ComFB, a bacterial competence protein from a Leptospiraceae species, offers a binder a difficult patch of surface. The site is mostly helical, and small nonpolar side chains sit among acidic and basic ones. A binder must cover the greasy spots without burying a charge that has no partner, and must keep its own charges away from matching ones. The binder here was a nanobody, a single antibody domain that makes contact through three loops (CDR1, CDR2 and CDR3) and part of its framework.

Target, ComFB: MSNRIIRINEWTKNIVNFVEEDLRTQLREVIKDNPGWGWNQISIQDVYAYAMNQLAPIYGEKDLPPKIKYSEGELRSAISVAMKKINENPIHRLED
Starting binder: EVQLVESGGGLVQAGGSLRLSCVASGITVDDAPLAWYRQPPGNERDWVATIYGDIKEYADSVKGRFTVSRDNAKNTLYLQMNSLEPEDTATYYCWDFDGNIWGQGTLVTVSS

The two are predicted to dock like this:
Amino acid sequence: MSNRIIRINEWTKNIVNFVEEDLRTQLREVIKDNPGWGWNQISIQDVYAYAMNQLAPIYGEKDLPPKIKYSEGELRSAISVAMKKINENPIHRLED
Amino acid sequence: EVQLVESGGGLVQAGGSLRLSCVASGITVDDAPLAWYRQPPGNERDWVATIYGDIKEYADSVKGRFTVSRDNAKNTLYLQMNSLEPEDTATYYCWDFDGNIWGQGTLVTVSS
């Protein structure tokens, strides 16, 4: 009575990229520190996405603590790179 | 090849000031995301400050006391440390984000 049905979708639902929430946490602080930088829905999405692409993902089980994580400085540096790049090549004009 | 060389560390009394330097080669400090970290004796490295272009960020523990800056002509990053406390005692490192390159560090000792 061995059943070998593979349930990939169900069995992988709890694997997450831990960098996402860690980066969000640091981005909130950067926004607080730089309130005059043209933050809006689009620029926040662009900064977040660009910064995420500067960092390797850290996959693990959602409810277990990760063994490795990026430091605050690594996350802040990725965000600063993203902010500078978005300013140099804005998708939307900051005044618009 | 990227190289970072820190200097300016030493012994200072609490309440005093020091300026650390990080001389870079192989990168242009104006066009690179750079940071200062510190490692207190027996502890992990802690982030201190980040600079990239006009963007500067500081750890809460040093805000208002430390200032990061650069001199493009000398290709040098600075950390101005004021109102030093014994808890600031550490080896200070500069770090290149893009290359993941560390300097060799400079020791700062703050005595009470």

Residues are numbered sequentially along each chain. Nobody made or tested any of these binders: the structures are computed models, and every effect on binding is a prediction.

In the starting model, three binder residues gathered around the target's Val81: Pro33 in CDR1, Tyr52 in CDR2 and Phe97 in CDR3. Nearby, Ile55 covered the target's Ser80 and Met83, and Thr50 lay against Ser77. Glu57 had a mixed position, pairing with the target's Arg76 while sitting close to the like-charged Asp33. At the edges, Tyr37 hydrogen-bonded to the target's Ser71 and to the backbone of Glu74, Trp47 lay across Glu72, Gly73 and Arg76, Lys63 formed a salt bridge with Asp33, and Trp95 rested on Glu74.

Each trial below changed the template, meaning the best design so far. A variant replaced the template only if it was predicted to bind better.

## Trial 1: P33V

This mutation exchanged one nonpolar CDR1 residue for another. In the template, Pro33 rested against the target's Val81.

In the P33V variant, predicted recognition of the target was poorer, so the template stayed as it was. The model gave no dependable placement for Val33, so its contacts are unknown. Valine is also greasy, so polarity cannot be the explanation. A likelier one is that proline stiffens the loop in a way valine does not.

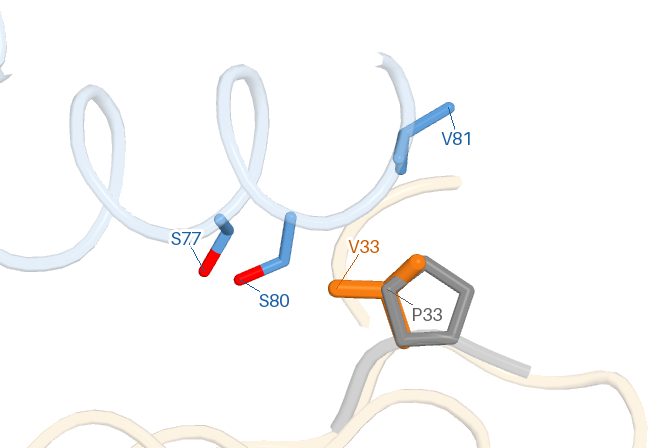
P33V, with the old proline in gray, the new valine in orange and the target's Ser77, Ser80 and Val81 in blue. These views use one predicted model apiece and draw its polar contacts as dashes; the discussion ignores those that don't recur across predictions.

## Trial 2: Y52W, G53M

Two neighboring CDR2 residues changed together. Tyr52 packed against the target's Ser80, Val81 and Lys84, while Gly53 had no steady contact with the target.

Engineered into the template, the Y52W and G53M pair was predicted to loosen binding, and it was not kept. The variant's pose was too uncertain to read contacts from. Both new side chains are larger than the old ones, so crowding is a reasonable suspicion, but the trial cannot say which of them did the harm.

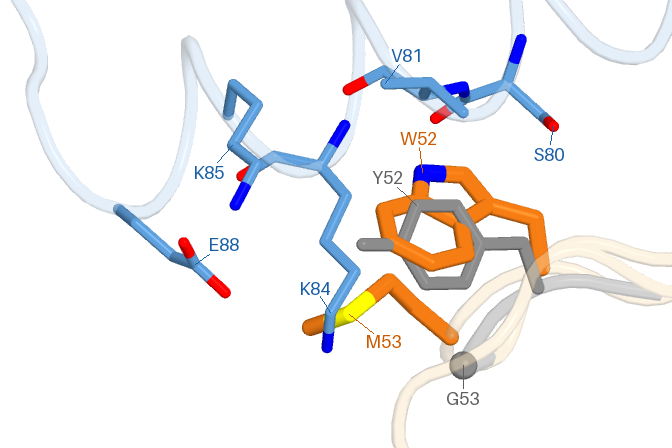
Y52W and G53M, laid onto the earlier design's pose, near the target's Ser80, Val81, Lys84, Lys85 and Glu88.

## Trial 3: Y52I, F97L

Here two aromatic residues became aliphatic. Tyr52 covered the target's Ser80, Val81 and Lys84, and Phe97 in CDR3 covered Ser77, Ala78 and Val81.

Per the model, binding after Y52I and F97L moved downward relative to the template, which was retained. Neither new residue could be placed with confidence. Leucine offers less surface than phenylalanine, so weaker cover from position 97 may have contributed. The share due to Y52I remains unknown.

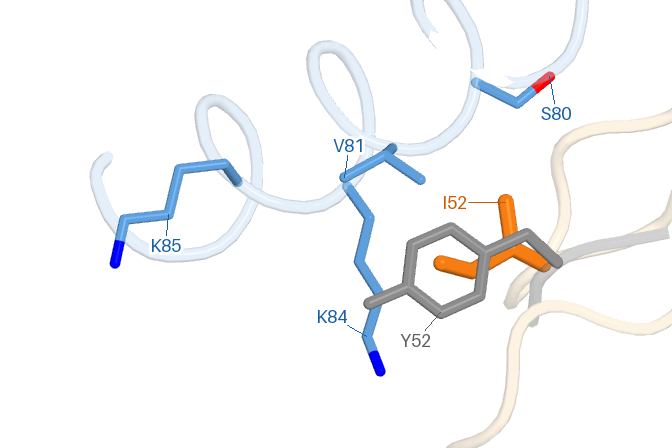
Y52I, beside the target's Ser80, Val81, Lys84 and Lys85.

## Trial 4: T50P

Thr50, at the start of CDR2, lay against the target's Ser77. The mutation put a rigid ring in place of a small side chain with a hydroxyl group.

Swapping in T50P was predicted to leave the binder a weaker one, and the template carried on unchanged. No reliable pose came back for Pro50. Proline lacks threonine's hydroxyl and restricts the backbone, and either property could have cost binding here.

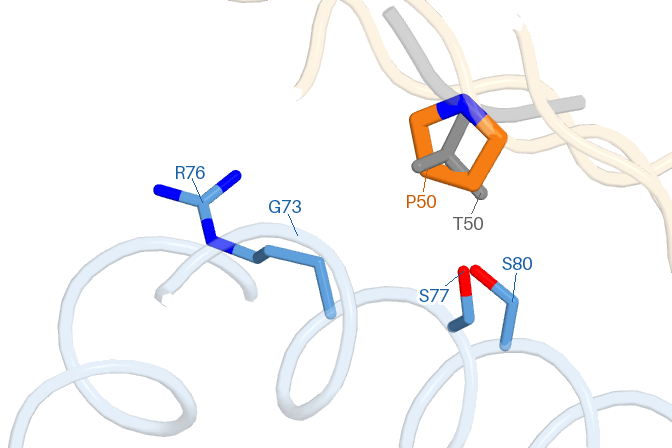
T50P, facing the target's Gly73, Arg76, Ser77 and Ser80.

## Trial 5: A35H

Ala35 belongs to CDR1 but made no steady contact with the target. Histidine is much larger and more polar.

Here is what A35H did to this binder, according to the prediction: it lowered affinity. The template was kept. The model could not settle on a position for His35, and since the original alanine touched nothing steadily, the contacts do not explain the loss. The added bulk may have disturbed the binder's own packing.

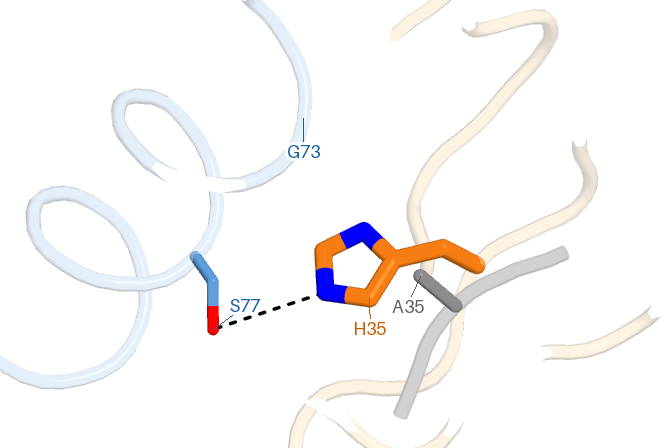
A35H, with the target's Gly73 and Ser77 nearby.

## Trial 6: E57Y, Y58K

Glu57 in CDR2 did several things at once. It packed on the target's Val30 and Asp33, hydrogen-bonded to Asn34 and formed a salt bridge with Arg76, yet its negative charge also lay close to that of Asp33. Its neighbor Tyr58 only grazed Arg76. The trial made the first residue aromatic and the second positively charged.

Predicted binding affinity following E57Y and Y58K turned out lower, and neither mutation was carried forward. The new side chains had no trustworthy placement. Lys58 would bring a positive charge toward the target's Arg76, which may have been unfavorable, but the two changes cannot be separated.

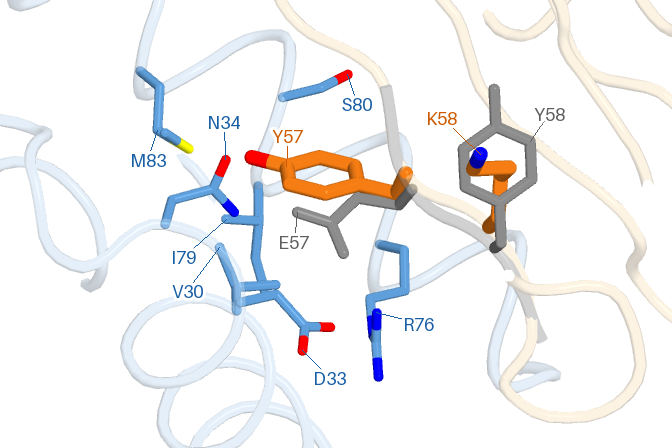
E57Y and Y58K, around the target's Val30, Asp33, Asn34, Arg76, Ile79, Ser80 and Met83.

## Trial 7: P33N, I55V

Pro33 again faced the target's Val81, and Ile55 in CDR2 packed on Ser80 and Met83. One mutation introduced a polar side chain, and the other trimmed a greasy one slightly.

In the P33N and I55V variant, recognition of the target was predicted to be poorer, leaving the template in place. No contacts could be assigned with confidence. Asparagine is a poor chemical match for a valine, and valine covers a little less than isoleucine. Either mutation, or both, could be at fault.

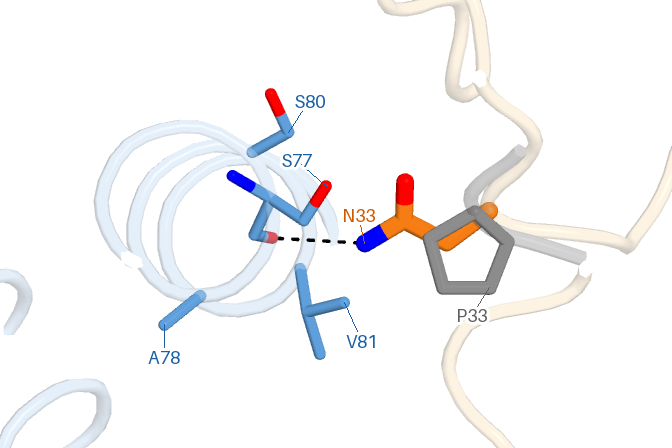
P33N, near the target's Ser77, Ala78, Ser80 and Val81.

## Trial 8: T50A, I55Y

This pair removed the hydroxyl from Thr50, which touched the target's Ser77, and enlarged Ile55, which touched Ser80 and Met83.

Engineered into the template, T50A and I55Y were predicted to loosen binding, so both were dropped. The modelled pose was not firm enough to show what replaced the old contacts. Tyrosine is bulkier and more polar than isoleucine, which may not suit a spot beside methionine, though the loss of the hydroxyl could matter as well.

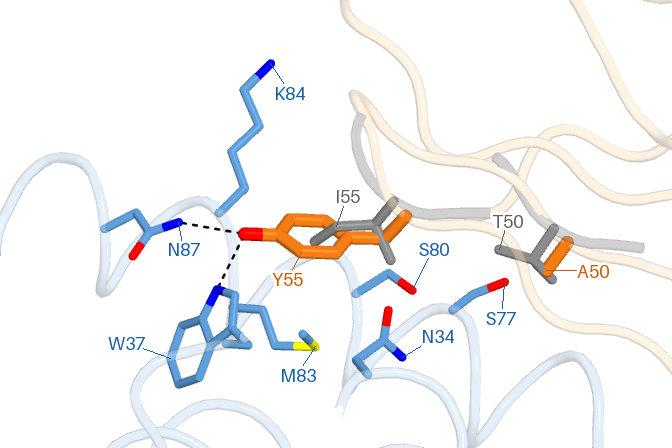
T50A and I55Y, with the target's Asn34, Trp37, Ser77, Ser80, Met83, Lys84 and Asn87.

## Trial 9: E57L

Position 57 was changed alone this time. Glu57 still had its salt bridge to the target's Arg76, its hydrogen bond to Asn34 and its packing on Val30 and Asp33, along with the unfavorable closeness to Asp33. Leucine can form neither the salt bridge nor the hydrogen bond.

Per the model, binding after E57L moved upward relative to the template, and this variant became the new template. Leu57 packed on the target's Val30, Arg76 and Ser80. Elsewhere, the binder's Thr50 gained a hydrogen bond to Ser77, while its Asp60 now sat near the like-charged Glu29 and Asp33. The likely benefit was nonpolar cover without a negative charge beside Asp33, which apparently outweighed the lost polar contacts.

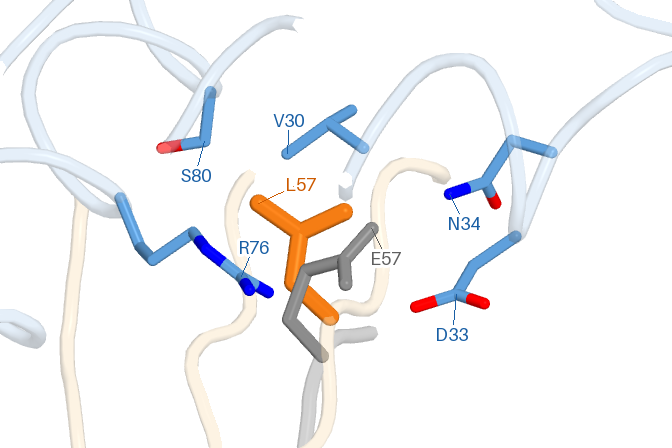
E57L, among the target's Val30, Asp33, Asn34, Arg76 and Ser80.

## Trial 10: P33S, Y52K

With Leu57 in place, two residues that met at the target's Val81 were changed. Pro33 became a small polar serine. Tyr52, which also touched Ser80 and Lys84, became a positively charged lysine.

Swapping in P33S and Y52K was predicted to leave the binder far weaker, and the E57L template stood. Neither residue had a dependable position. Lys52 would put a positive charge near the target's Lys84, a probable source of repulsion, though P33S may have added to the loss.

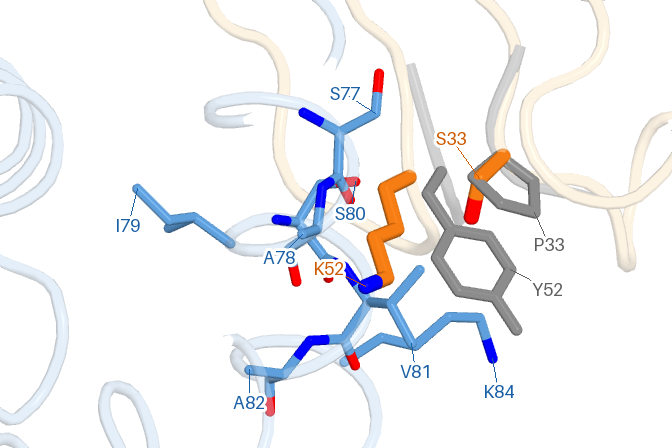
P33S and Y52K, laid onto the earlier design's pose, near the target's Ser77, Ala78, Ile79, Ser80, Val81, Ala82 and Lys84.

## Trial 11: Y52R

Position 52 was now tested alone with a positive charge. As before, Tyr52 packed on the target's Ser80, Val81 and Lys84.

Here is what Y52R did to this binder in the prediction: it lowered affinity by a large margin. The template did not change. The model produced no clear pose for Arg52. As a single mutation, this gives cleaner evidence that a positive charge is unwelcome here, probably because of Lys84 and the greasy Val81.

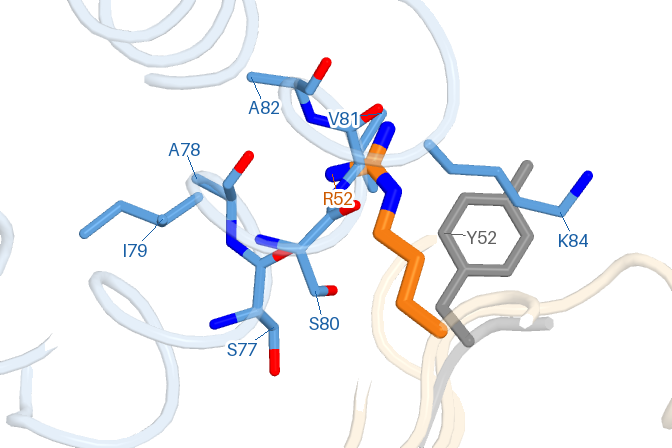
Y52R, laid onto the earlier design's pose, with the target's Ser77, Ala78, Ile79, Ser80, Val81, Ala82 and Lys84.

## Trial 12: Y52D

The opposite charge came next. Aspartate might be expected to attract the target's Lys84, one of the three residues Tyr52 packed on, but it is also smaller and could not cover Val81 in the same way.

Predicted binding affinity following Y52D turned out far lower, and the mutation was discarded. Asp52 could not be placed reliably, so no salt bridge to Lys84 can be claimed. The probable lesson is that any attraction did not repay the cost of setting a charge against a nonpolar neighbor.

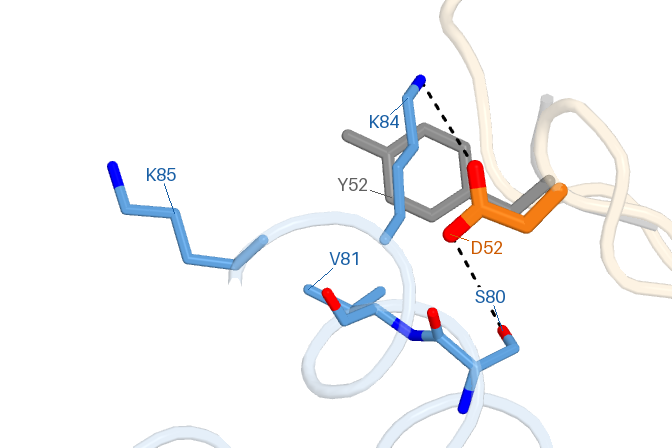
Y52D, facing the target's Ser80, Val81, Lys84 and Lys85.

## Trial 13: Y52W, F97Y

Both positions stayed aromatic in this trial. Tyr52, on the target's Ser80, Val81 and Lys84, became the larger tryptophan. Phe97, on Ser77, Ala78 and Val81, gained a hydroxyl group as tyrosine.

In the Y52W and F97Y variant, recognition of the target was predicted to be far poorer, so the template held. Its contacts could not be resolved. Aromatic character alone was evidently not enough. Extra bulk at 52, or a polar group at 97 beside alanine and valine, may have been responsible.

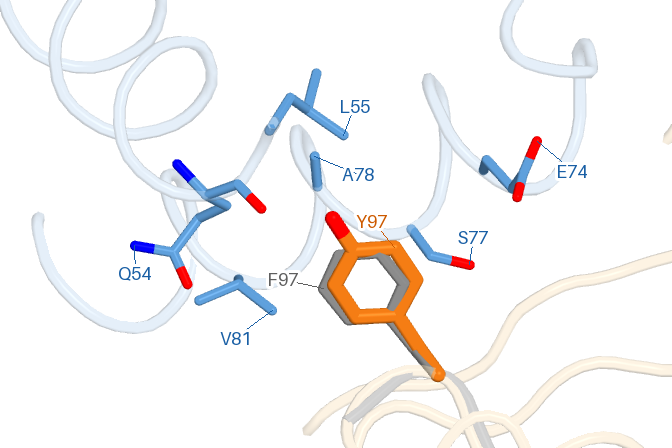
F97Y, laid onto the earlier design's pose, near the target's Gln54, Leu55, Glu74, Ser77, Ala78 and Val81.

## Trial 14: L57T, G99L

Leu57 packed on the target's Val30, Arg76 and Ser80. Threonine is shorter and carries a hydroxyl group. Gly99, in CDR3, had no steady contact and became leucine.

Engineered into the template, L57T and G99L were predicted to preserve binding at about the same level. With no gain, neither was carried forward. Thr57 kept its packing on Val30 and Arg76 and added a hydrogen bond to Arg76, but lost Ser80. Leu99 still found no steady partner. Around them, Thr50 traded its hydrogen bond with Ser77 for packing on Arg76, while Lys63 gained a salt bridge with Glu29 and lost its packing on Asp33. Asp60 was no longer close to Asp33. These gains and losses may simply have balanced.

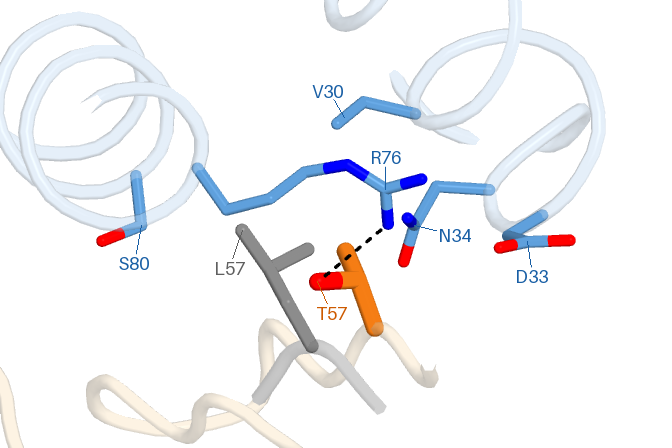
L57T, with the target's Val30, Asp33, Asn34, Arg76 and Ser80.

## Trial 15: I55T, L57F

Two greasy CDR2 residues changed together. Ile55, on the target's Ser80 and Met83, became the smaller, more polar threonine. Leu57, on Val30, Arg76 and Ser80, became the larger, aromatic phenylalanine.

Per the model, binding after I55T and L57F moved sharply downward relative to the template, which remained in use. No convincing pose emerged. Threonine offers Met83 less nonpolar surface, and phenylalanine may be too large for its spot, but the pair leaves the blame undivided.

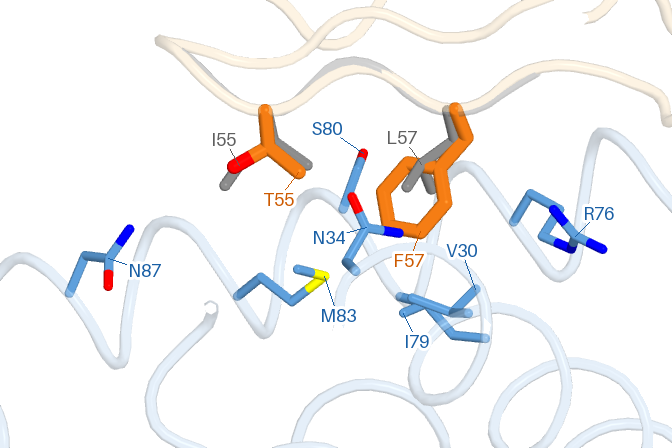
I55T and L57F, laid onto the earlier design's pose, among the target's Val30, Asn34, Arg76, Ile79, Ser80, Met83 and Asn87.

## Trial 16: Y52L, D98R

Tyr52, still packed on the target's Ser80, Val81 and Lys84, became leucine, which is nonpolar and uncharged. In CDR3, Asp98 had no steady contact with the target and became arginine, reversing its charge.

Swapping in Y52L and D98R was predicted to leave the binder a far stronger one, and both mutations joined E57L in the template. Leu52 kept all three of tyrosine's contacts, while Arg98 made only slight contact with Val81. Thr50 lost its hydrogen bond and its packing on Ser77. Leucine plausibly suits Val81 well, but the contacts do not account for so large a gain, and the two mutations were never tested apart.

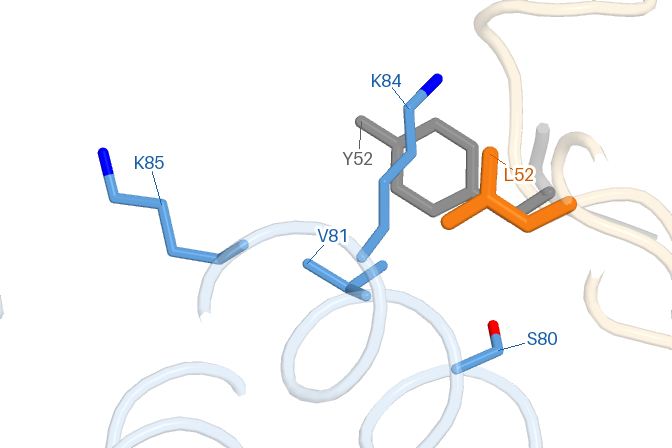
Y52L, beside the target's Ser80, Val81, Lys84 and Lys85.

## Trial 17: F97V

In the updated template, Phe97 touched the target's Leu55 as well as Ser77, Ala78 and Val81. Valine is also nonpolar, but smaller and not aromatic.

Here is what F97V did to this binder, as predicted: it lowered affinity by a large margin, and the template was kept. Val97 had no well-defined position. Because this mutation stood alone, it points to the size of phenylalanine, and perhaps its aromatic ring, as the property that mattered.

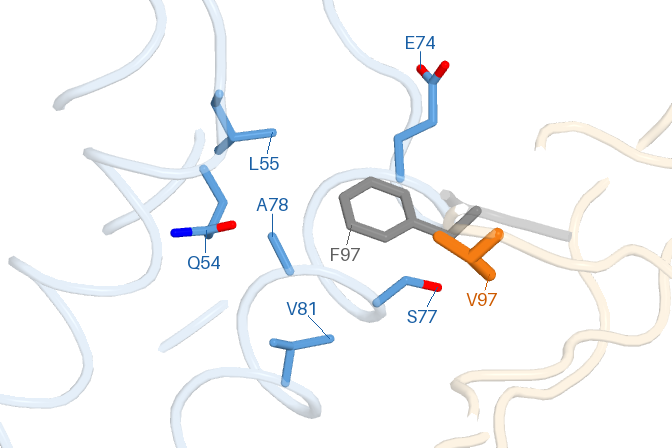
F97V, near the target's Gln54, Leu55, Glu74, Ser77, Ala78 and Val81.

## The final design

The best design carried E57L, Y52L and D98R, and was predicted to bind far better than the starting binder. Confidence in its modelled interface is only moderate.

Final binder: EVQLVESGGGLVQAGGSLRLSCVASGITVDDAPLAWYRQPPGNERDWVATILGDIKLYADSVKGRFTVSRDNAKNTLYLQMNSLEPEDTATYYCWDFRGNIWGQGTLVTVSS

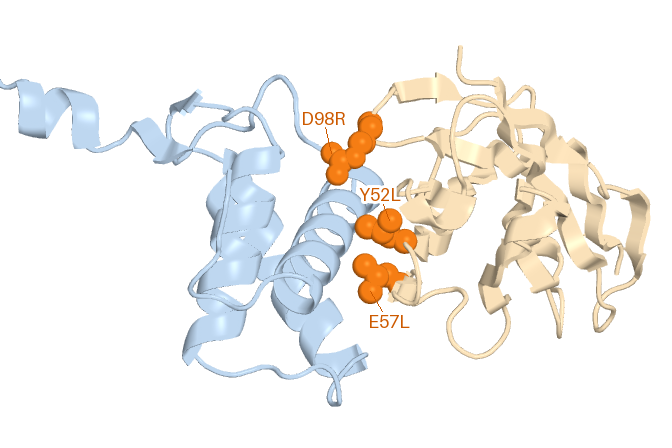
The whole final complex, with the target in pale blue, the binder in pale orange and the side chains that differ from the start as orange spheres.

## What this target wants from a binder

The predictions favor a nonpolar center around the target's Val81. Position 97 should stay phenylalanine: valine alone was far worse, and leucine and tyrosine also failed, though each had a partner mutation. Position 33 favors proline. Valine failed there alone, and asparagine and serine failed in pairs.

Position 52 favors an uncharged side chain that covers Ser80, Val81 and Lys84. Leucine appeared in the best design, though its credit is shared with D98R. Arginine and aspartate each failed badly alone, so charge of either sign is best avoided. Tryptophan and isoleucine did poorly only in combinations, so the case against them is weaker.

Position 57 favors a modest, uncharged side chain near Val30 and Arg76. Leucine beat glutamate outright, and threonine matched it when paired with G99L. Tyrosine and phenylalanine did poorly, but never alone. Position 55 is best left as isoleucine beside Ser80 and Met83, since valine, tyrosine and threonine all appeared in losing pairs. At position 50, proline failed alone and alanine in a pair, so threonine remains the safer choice, even though its contacts with Ser77 were absent from the best design.

Around this center, the final model kept polar and aromatic support: Tyr37 bonded to Ser71 and to the backbone of Gly73 and Glu74, Trp47 and Trp95 packed nearby, and Lys63 paired with Asp33. These positions were never varied, so their importance is inferred only from contacts. Asp60 still sat near the like-charged Glu29 and Asp33, an apparent flaw that no trial addressed. Finally, A35H is a reminder that a residue without steady target contacts can still be costly to change.